# A nanobody interface on the flagellar secretion chaperone FliS

## The starting interface

The starting design was a nanobody (VHH) seated against a helical surface of FliS, a flagellar secretion chaperone from Betaproteobacteria. All structures were modeled, and the effects on binding are computed estimates that have not been tested experimentally.

Target sequence: MYAATMFTPRRPGHHGAAGYQATGMEIQVAGADAHRLVSLLFEGFESSVADAQGAIIARDVDRKCRAITRAIRIVDEGLRAHLNMKAGGALAQDLAELYAYIVKRLTLANARNDSEMLAECKRLMQPLHEAWVAIGQQDQAR

Starting nanobody sequence: QVQLVESGGGLVQVGGSLRLSCVVSGSFSDLYAMGWYRQAPGKRREMVADIIGRSLANYAGSVKGRFTISRDNAKKTSYLQMNNVKPEDTGVYYCRLLGDRDYWGQGTQVTVSS

In silico complex, binder last:
């Protein structure tokens, strides 16, 4: 309920996962396809942060920067840009603040090669991803 | 410039409750998280809980369901409510502010006695 309420379709042109962009142009957030698109954003975020952590270990600056840039875009263009601030109330405000905080910490982690800041970002996002999964399971047809 | 002052530590019996407070003063970004960490003797400092916004909290598995983090943004204060404490909860508890820079408090001792 809360996650579906917090995500409302916005003007087309925002970029996250490719499937999300294609289906978000005119479509209101509802149903199984919208749930899957947001799940792909969470999965992509986690994968991108893990890739950045691996790149720091490998001392691969280009890979690190690309991975962190992907993570930032997923948050800003996918998750944050589609929050319904008017309908979502206090929870939407908290999530907007979380997303802004994560983008700040990702940016700092990139500048500082700080794998612990990357781990923090994953940890902060994980409860939201888990809540999103739980909503989909409640709506799952048997 | 930024100072974090923990309070509320002390001796508590197993199964009891304790509430820690952390007051933040100084000039810092409006976009930040608050956290609580702890360190037992001879062990590494570990995350206990953190919070962003009014209610987006995250917990270490060992304290989930027993501890609650909260914050009062007007007072720039973070709280850690510790319920059903165990001997393993003994240690020095540190407040942390995470923003443009990260800041630590000096810590407050919590001792869980049988």
């Amino acid at each position: 309920m809360y996650a579906a309420t917090m995500f409302t379709p916005r003007r087309p042109g925002h970029h996250g996962a490719a499937g999300y962009q294609a289906t978000g142009m005119e479509i209101q957030v509802a149903g199984a396809d919208a749930h899957r698109l947001v799940s792909l954003l969470f999965e992509g975020f986690e994968s991108s942060v893990a890739d950045a952590q691996g790149a720091i270990i490998a001392r691969d600056v280009d890979r690190k920067c690309r991975a962190i840039t992907r993570a930032i875009r997923i948050v800003d263009e996918g998750l944050r840009a589609h929050l319904n601030m008017k309908a979502g109330g206090a929870l939407a405000q908290d999530l907007a603040e979380l997303y802004a905080y994560i983008v700040k910490r990702l940016t700092l982690a990139n500048a500082r090669n700080d794998s612990e800041m990357l781990a923090e970002c994953k940890r902060l996002m994980q409860p939201l991803h888990e809540a999103w999964v739980a909503i989909g399971q409640q709506d799952q047809a048997r | 410039q930024v100072q974090l002052v923990e309070s509320g530590g002390g001796l508590v019996q197993v199964g009891g409750s304790l509430r820690l407070s952390c007051v933040v003063s100084g000039s810092f970004s409006d976009l930040y998280a608050m956290g609580w960490y702890r360190q037992a003797p001879g062990k590494r400092r570990e995350m206990v809980a953190d919070i962003i916004g009014r209610s987006l909290a995250n917990y270490a598995g060992s304290v989930k369901g027993r501890f609650t983090i909260s914050r009062d943004n007007a007072k720039k204060t973070s709280y850690l409510q510790m319920n059903n404490v165990k001997p393993e909860d003994t240690g020095v508890y540190y407040c942390r502010l995470l923003g443009d820079r990260d800041y630590w408090g000096q810590g407050t001792q919590v001792t869980v006695s049988s």

Numbering is sequential along each chain and follows no antibody scheme. All three binding loops (CDRs) met the target. In CDR1, L31 lay against target E97, A100, Y101 and K104, with A33 on Y101 and S29 hydrogen-bonded to K104. In CDR2, I52 and L56 converged on target L98, R54 and S55 engaged target D94, and D50 paired with target R123. CDR3 faced a basic patch, where its D100 and D102 formed salt bridges with target K104 and R105, respectively.

Each design was made from the current lead and compared with it. Mutations were carried forward only when a design became the lead.

## CDR2 and CDR3 on the target helices

Due to I52->V, the predicted interaction was reinforced, and this design became the current lead. The CDR2 isoleucine had touched target E97, L98 and Y101, whereas valine touched L98, Y101 and L124. One carbon smaller but still branched and nonpolar, valine may have fitted this hydrophobic patch more easily.

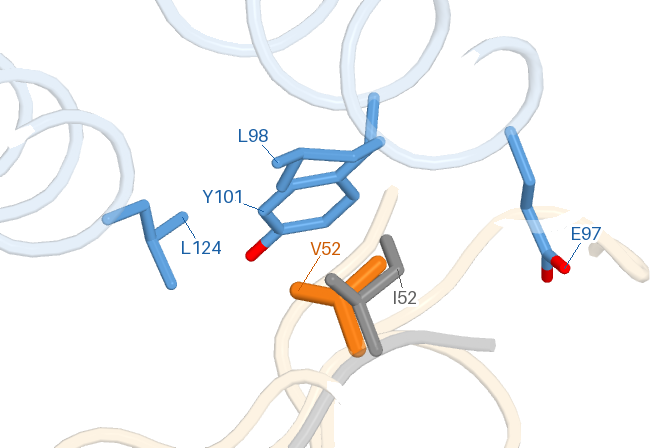
I52->V is shown with the old side chain in gray, the new one in orange, and target E97, L98, Y101 and L124 in blue. In every panel, a dashed line is a polar contact in that particular model; the text follows the consensus of the predictions, so the two can differ.

Introducing G99->L was predicted to lower binding sharply. The backbone of this CDR3 glycine had hydrogen-bonded to target R105, and the mutant could not be placed reliably on FliS. The loop may need a backbone shape that glycine adopts more readily than other residues.

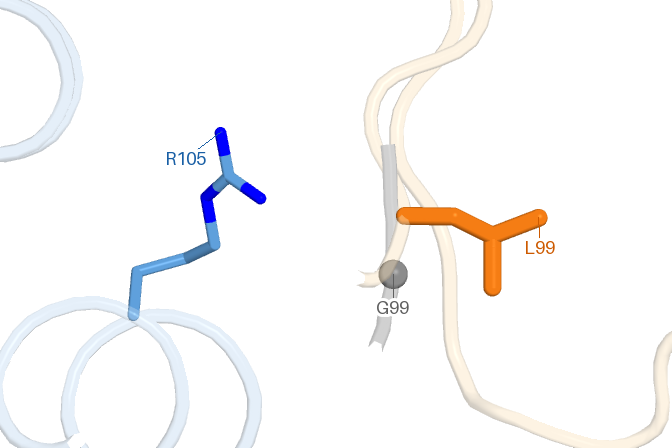
G99->L is shown beside target R105.

Under V52->E + D102->S, modeled affinity went down steeply. No dependable complex emerged. The first mutation put a charge where valine had met target L98, Y101 and L124, and the second removed the CDR3 salt bridge to target R105. Either could have been costly, and their effects were not separated.

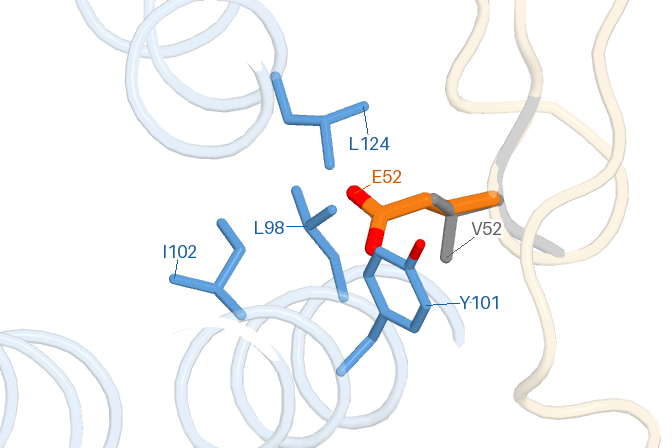
V52->E is overlaid on the earlier pose, near target L98, Y101, I102 and L124.

With R54->G + N58->S present, the binder's hold was predicted to tighten, and both CDR2 mutations joined V52 in the current lead. R54 had formed a salt bridge with target D94, which G54 instead hydrogen-bonded through its backbone. S58 kept the asparagine's contacts with target R123 and P127 but not L124. Target E97 also gained packing from binder L31 and V52 and a salt bridge from framework R71. The binder may have settled more closely, although neither mutation could be credited alone.

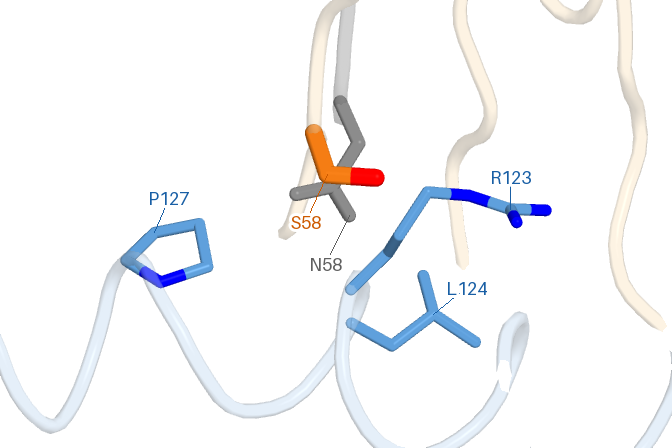
N58->S is shown with target R123, L124 and P127.

## CDR1 and CDR2 around target D94 and E97

Due to L31->S + A57->G, the modeled interaction was severely undermined. The binder adopted another pose, in which S31 only grazed target T107 and the leucine's packing around target Y101 was gone. Binder A57 had barely reached target P127, and G57 made no lasting contact. Loss of the leucine was a plausible cause, but it was not isolated.

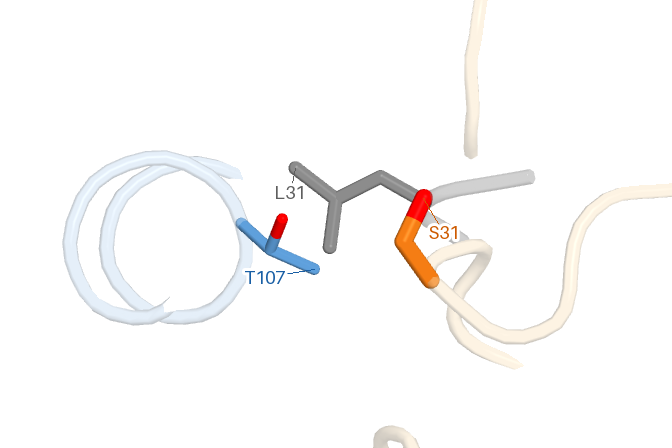
L31->S is shown near target T107, with the old binder overlaid on the new pose.

Introducing G53->N was expected to reduce binding greatly. This CDR2 glycine had sat at the edge of contact with target D94 and E97, while asparagine brushed K104 and T107 in a different pose. The light original contacts did not explain so large a loss, though a side chain here may disturb the turn.

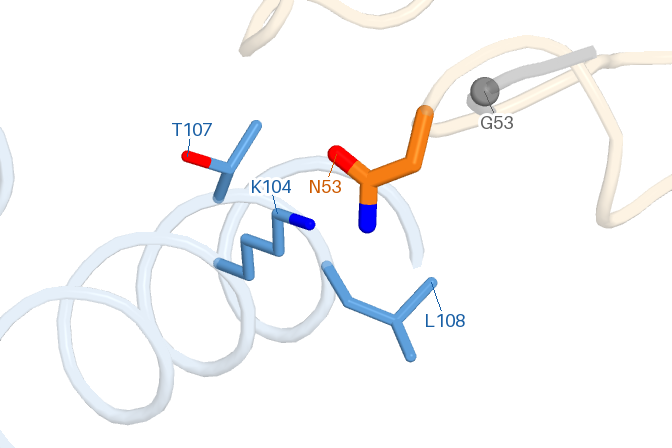
G53->N is shown near target K104, T107 and L108, with the old binder overlaid on the new pose.

Under L31->I, predicted affinity held about steady, and the current lead kept its leucine. Isoleucine no longer reached target E97 but preserved the packing on A100, Y101 and K104 and the backbone hydrogen bond to K104. A nonpolar side chain of the same size appeared sufficient.

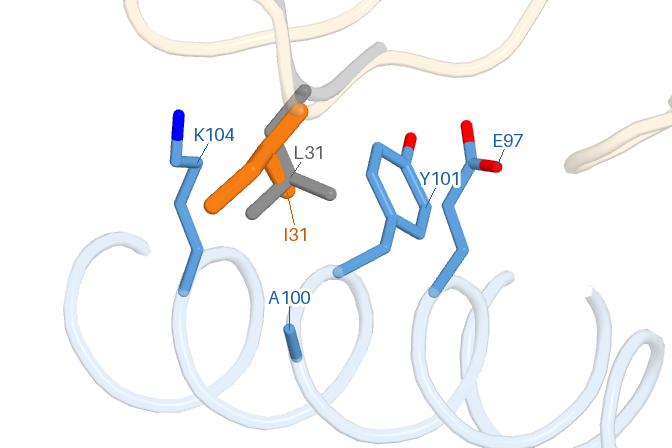
L31->I is shown with target E97, A100, Y101 and K104.

Once S55->G was present, the binder's computed hold loosened drastically. The CDR2 serine had hydrogen-bonded to target D94 through both side chain and backbone. Glycine had no stable contact and the binder moved, suggesting that the hydroxyl helped anchor the loop to this carboxylate.

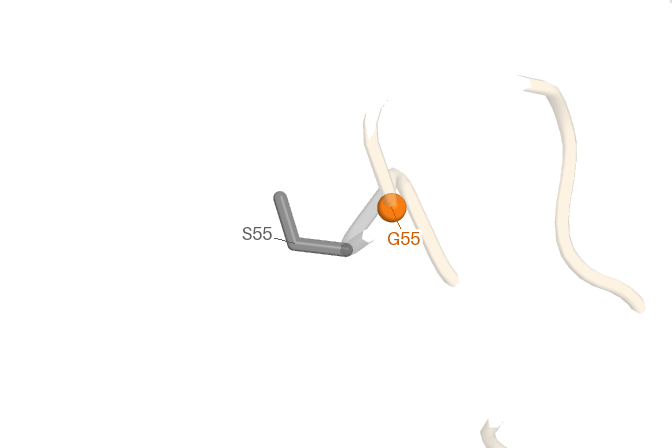
S55->G is shown with the old binder overlaid on the new pose and no target residue near enough to draw.

## The basic patch and the loop turns

Due to L98->W in the binder's CDR3, the predicted interaction was badly weakened. Leucine had rested on target R105, whereas tryptophan hydrogen-bonded to target Y101 and E120 and leaned on E120. Binder D102 lost its salt bridge to R105, and binder L31 its contact with target E97. The bulky ring apparently gained its contacts at the expense of more useful ones.

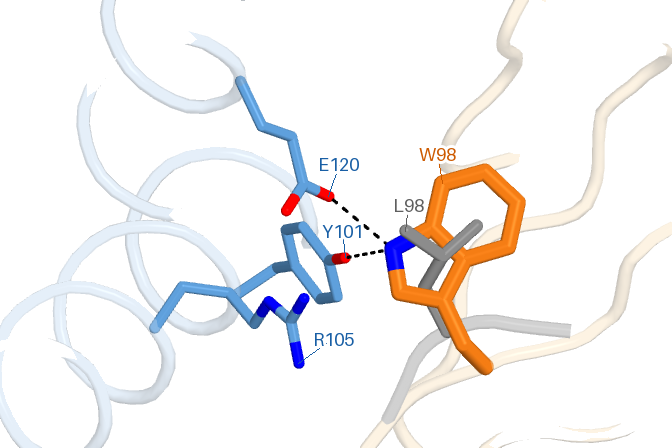
Binder L98->W is shown with target Y101, R105 and E120.

Introducing G53->W + S58->A lowered predicted binding by a wide margin. No trustworthy pose was obtained. Tryptophan may have crowded the target helix near D94 and E97, but the design also removed the hydroxyl of binder S58, beside target R123 and P127, so the cause remained uncertain.

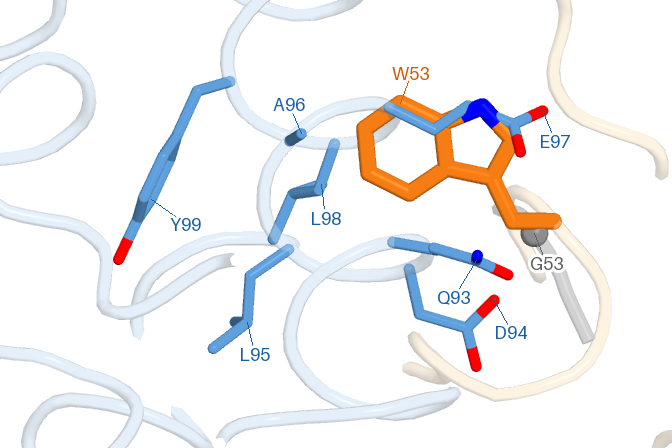
G53->W is overlaid on the earlier pose, against target residues Q93 through Y99.

Under D30->P + S58->A, expected affinity fell far below that of the current lead. The binder's placement was again uncertain. Its D30 had only skimmed target E97, so lost contact there explained little. Proline may have distorted CDR1, or alanine may have served less well against target R123 and P127.

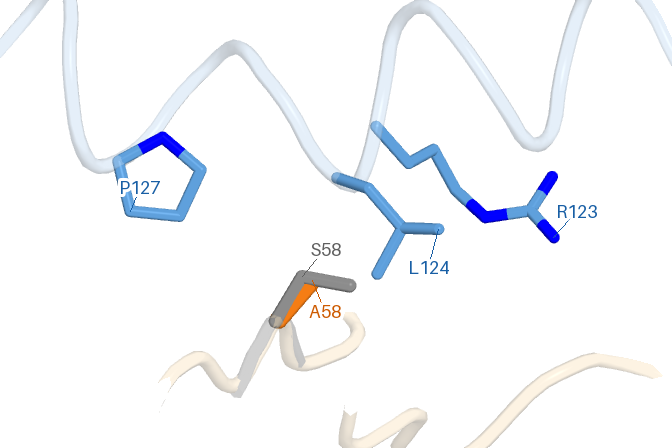
S58->A is overlaid on the earlier pose, near target R123, L124 and P127.

With G54->F + G99->R in place, the binder's hold was predicted to loosen greatly. The design yielded no convincing complex. Both glycines had made backbone hydrogen bonds, G54 to target D94 and G99 to target R105. Large side chains could have hindered these close approaches, and arginine would also have brought positive charge toward R105.

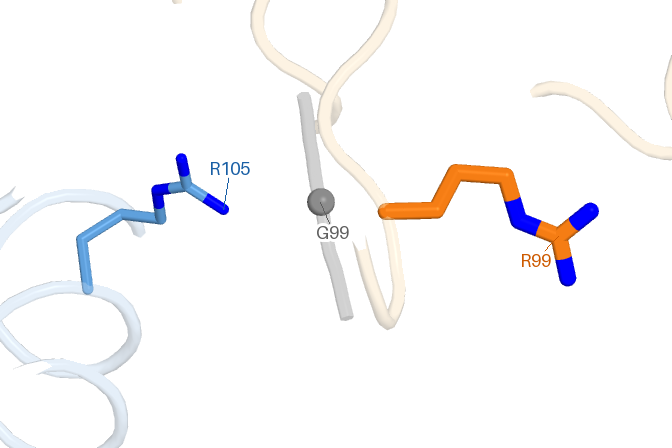
G99->R is overlaid on the earlier pose, beside target R105.

## The acidic patch and neighboring CDR1 contacts

Due to S55->I, the computed interaction was undermined. Isoleucine made only glancing contact with target L91 and D94, in place of the serine's hydrogen bonds to D94. The loss was smaller than with glycine, but both results pointed to a need for a hydrogen-bonding side chain.

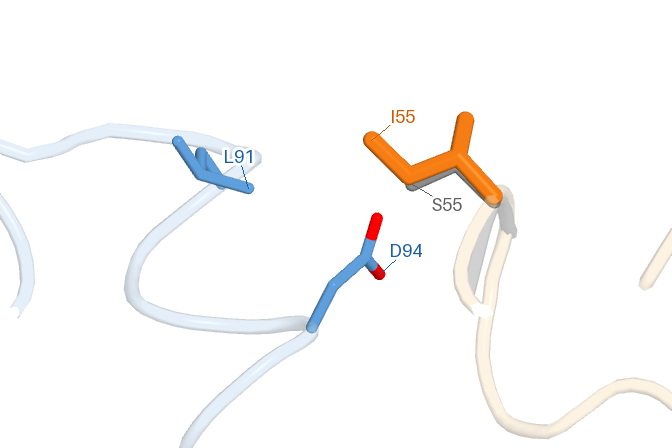
S55->I is shown with target L91 and D94.

Introducing G53->R was predicted to lower binding. Where glycine had hardly touched the target, arginine packed against D94 and E97 and formed a salt bridge with E97. However, binder L31 and V52 lost contact with E97, and binder G54 lost its backbone bond to D94. The complementary charge may have only partly repaid the disturbance to its neighbors.

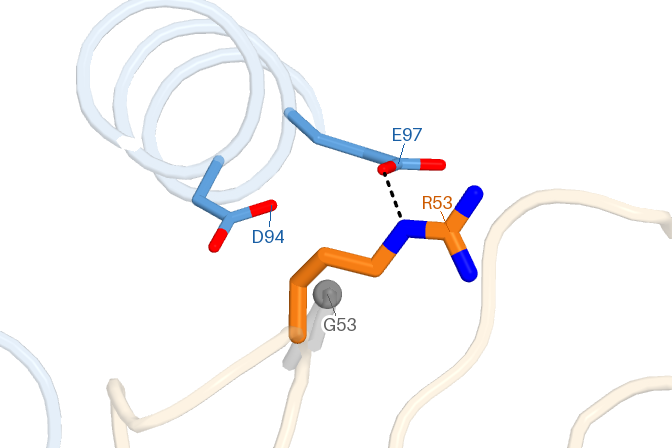
G53->R is shown with target D94 and E97.

Under L31->Q, modeled affinity dropped sharply. The binder changed pose, and glutamine left the leucine's site to hydrogen-bond with target D76, touch V103 and form a backbone bond with T107. Given the tolerance for isoleucine, the original site around target Y101 seemed to require a nonpolar partner.

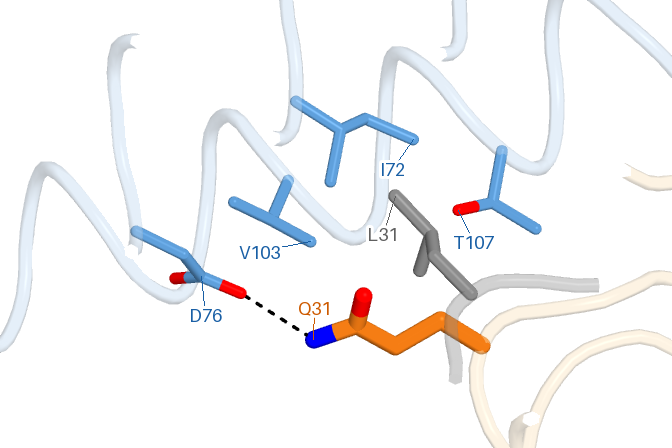
L31->Q is shown near target I72, D76, V103 and T107, with the old binder overlaid on the new pose.

When Y32->G + G54->S was present, the predicted hold slackened severely. S54 kept the backbone bond to target D94 and added a side-chain bond, and binder D30 gained a salt bridge to target K104. Yet binder S29 lost its bond to K104, and L31 came away from target E97 and A100. Y32 had only brushed target E97 and Y101, and G32 still brushed Y101, so the tyrosine may have mattered mainly in shaping CDR1. Neither mutation was examined alone.

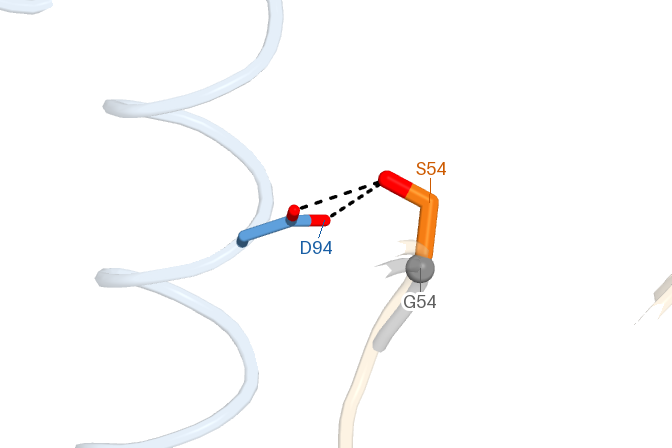
G54->S is shown beside target D94.

## The hydrophobic surface around target L95 and L98

Due to L56->G, the modeled interaction was greatly weakened. The CDR2 leucine had covered target D94, L95 and L98, whereas glycine made no persistent contact and the binder sat differently. The leucine probably acted as a hydrophobic anchor.

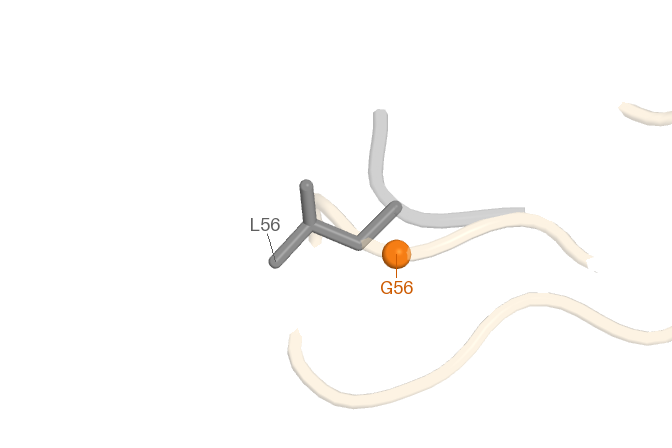
L56->G is shown with the old binder overlaid on the new pose and no target residue within drawing range.

Introducing L56->I + D102->E was expected to cut binding steeply. I56 still touched target D94 and L98 but exchanged L95 for L128. E102 kept its charge yet found no steady partner, forfeiting the salt bridge to target R105. Backbone bonds from binder G99 to R105 and from binder L31 to target K104 also disappeared, as did the L31 contact with target E97. Side-chain shape or length thus appeared to matter at one or both positions.

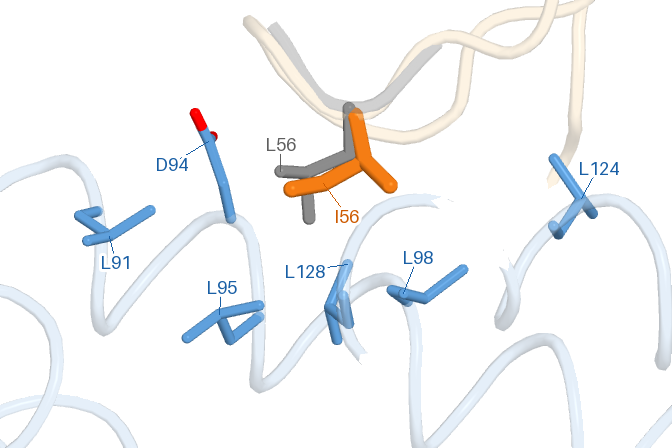
L56->I is shown with target L91, D94, L95, L98, L124 and L128.

## The complete interface

The best design carried I52->V + R54->G + N58->S. It was predicted to bind far better than the starting design, and its interface was modeled with confidence.

Final nanobody sequence: QVQLVESGGGLVQVGGSLRLSCVVSGSFSDLYAMGWYRQAPGKRREMVADIVGGSLASYAGSVKGRFTISRDNAKKTSYLQMNNVKPEDTGVYYCRLLGDRDYWGQGTQVTVSS

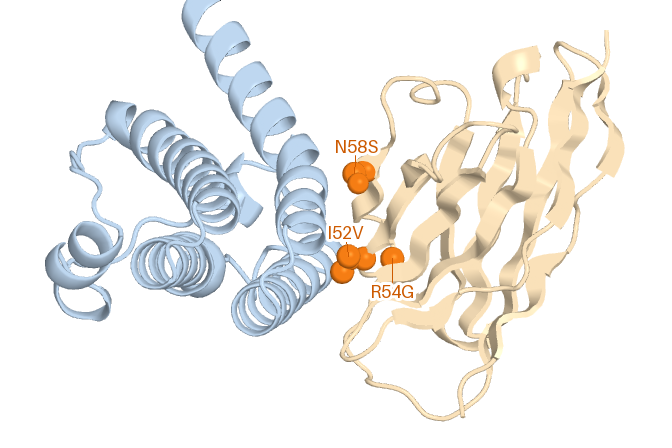
The final complex is shown with FliS in pale blue, the nanobody in pale orange, and side chains that differ from the start as orange spheres.

The predictions favored a center of aliphatic binder residues: leucine or isoleucine at 31 against target A100, Y101 and K104, valine at 52 against target L98, Y101 and L124, and leucine at 56 against target L95 and L98. Beside this center, they favored a compact CDR2 turn of G53, G54 and S55, with the latter two hydrogen-bonded to target D94. The benefit of G54 was seen only together with S58, which lay on target R123 and P127.

At target R105, the preferred binder arrangement was L98 for packing, G99 for a backbone bond and D102 for a salt bridge. Binder D50, K64, R71 and D100 complemented the charges of target R123, E130, E97 and K104, respectively, although these positions were never varied.

The predictions argued against polar or very small residues at the hydrophobic anchors, added side chains at binder positions 53 and 99, tryptophan at 98, and removal of the hydroxyl at 55. New hydrogen bonds and salt bridges brought no predicted gain in designs that gave up established contacts elsewhere in the loops.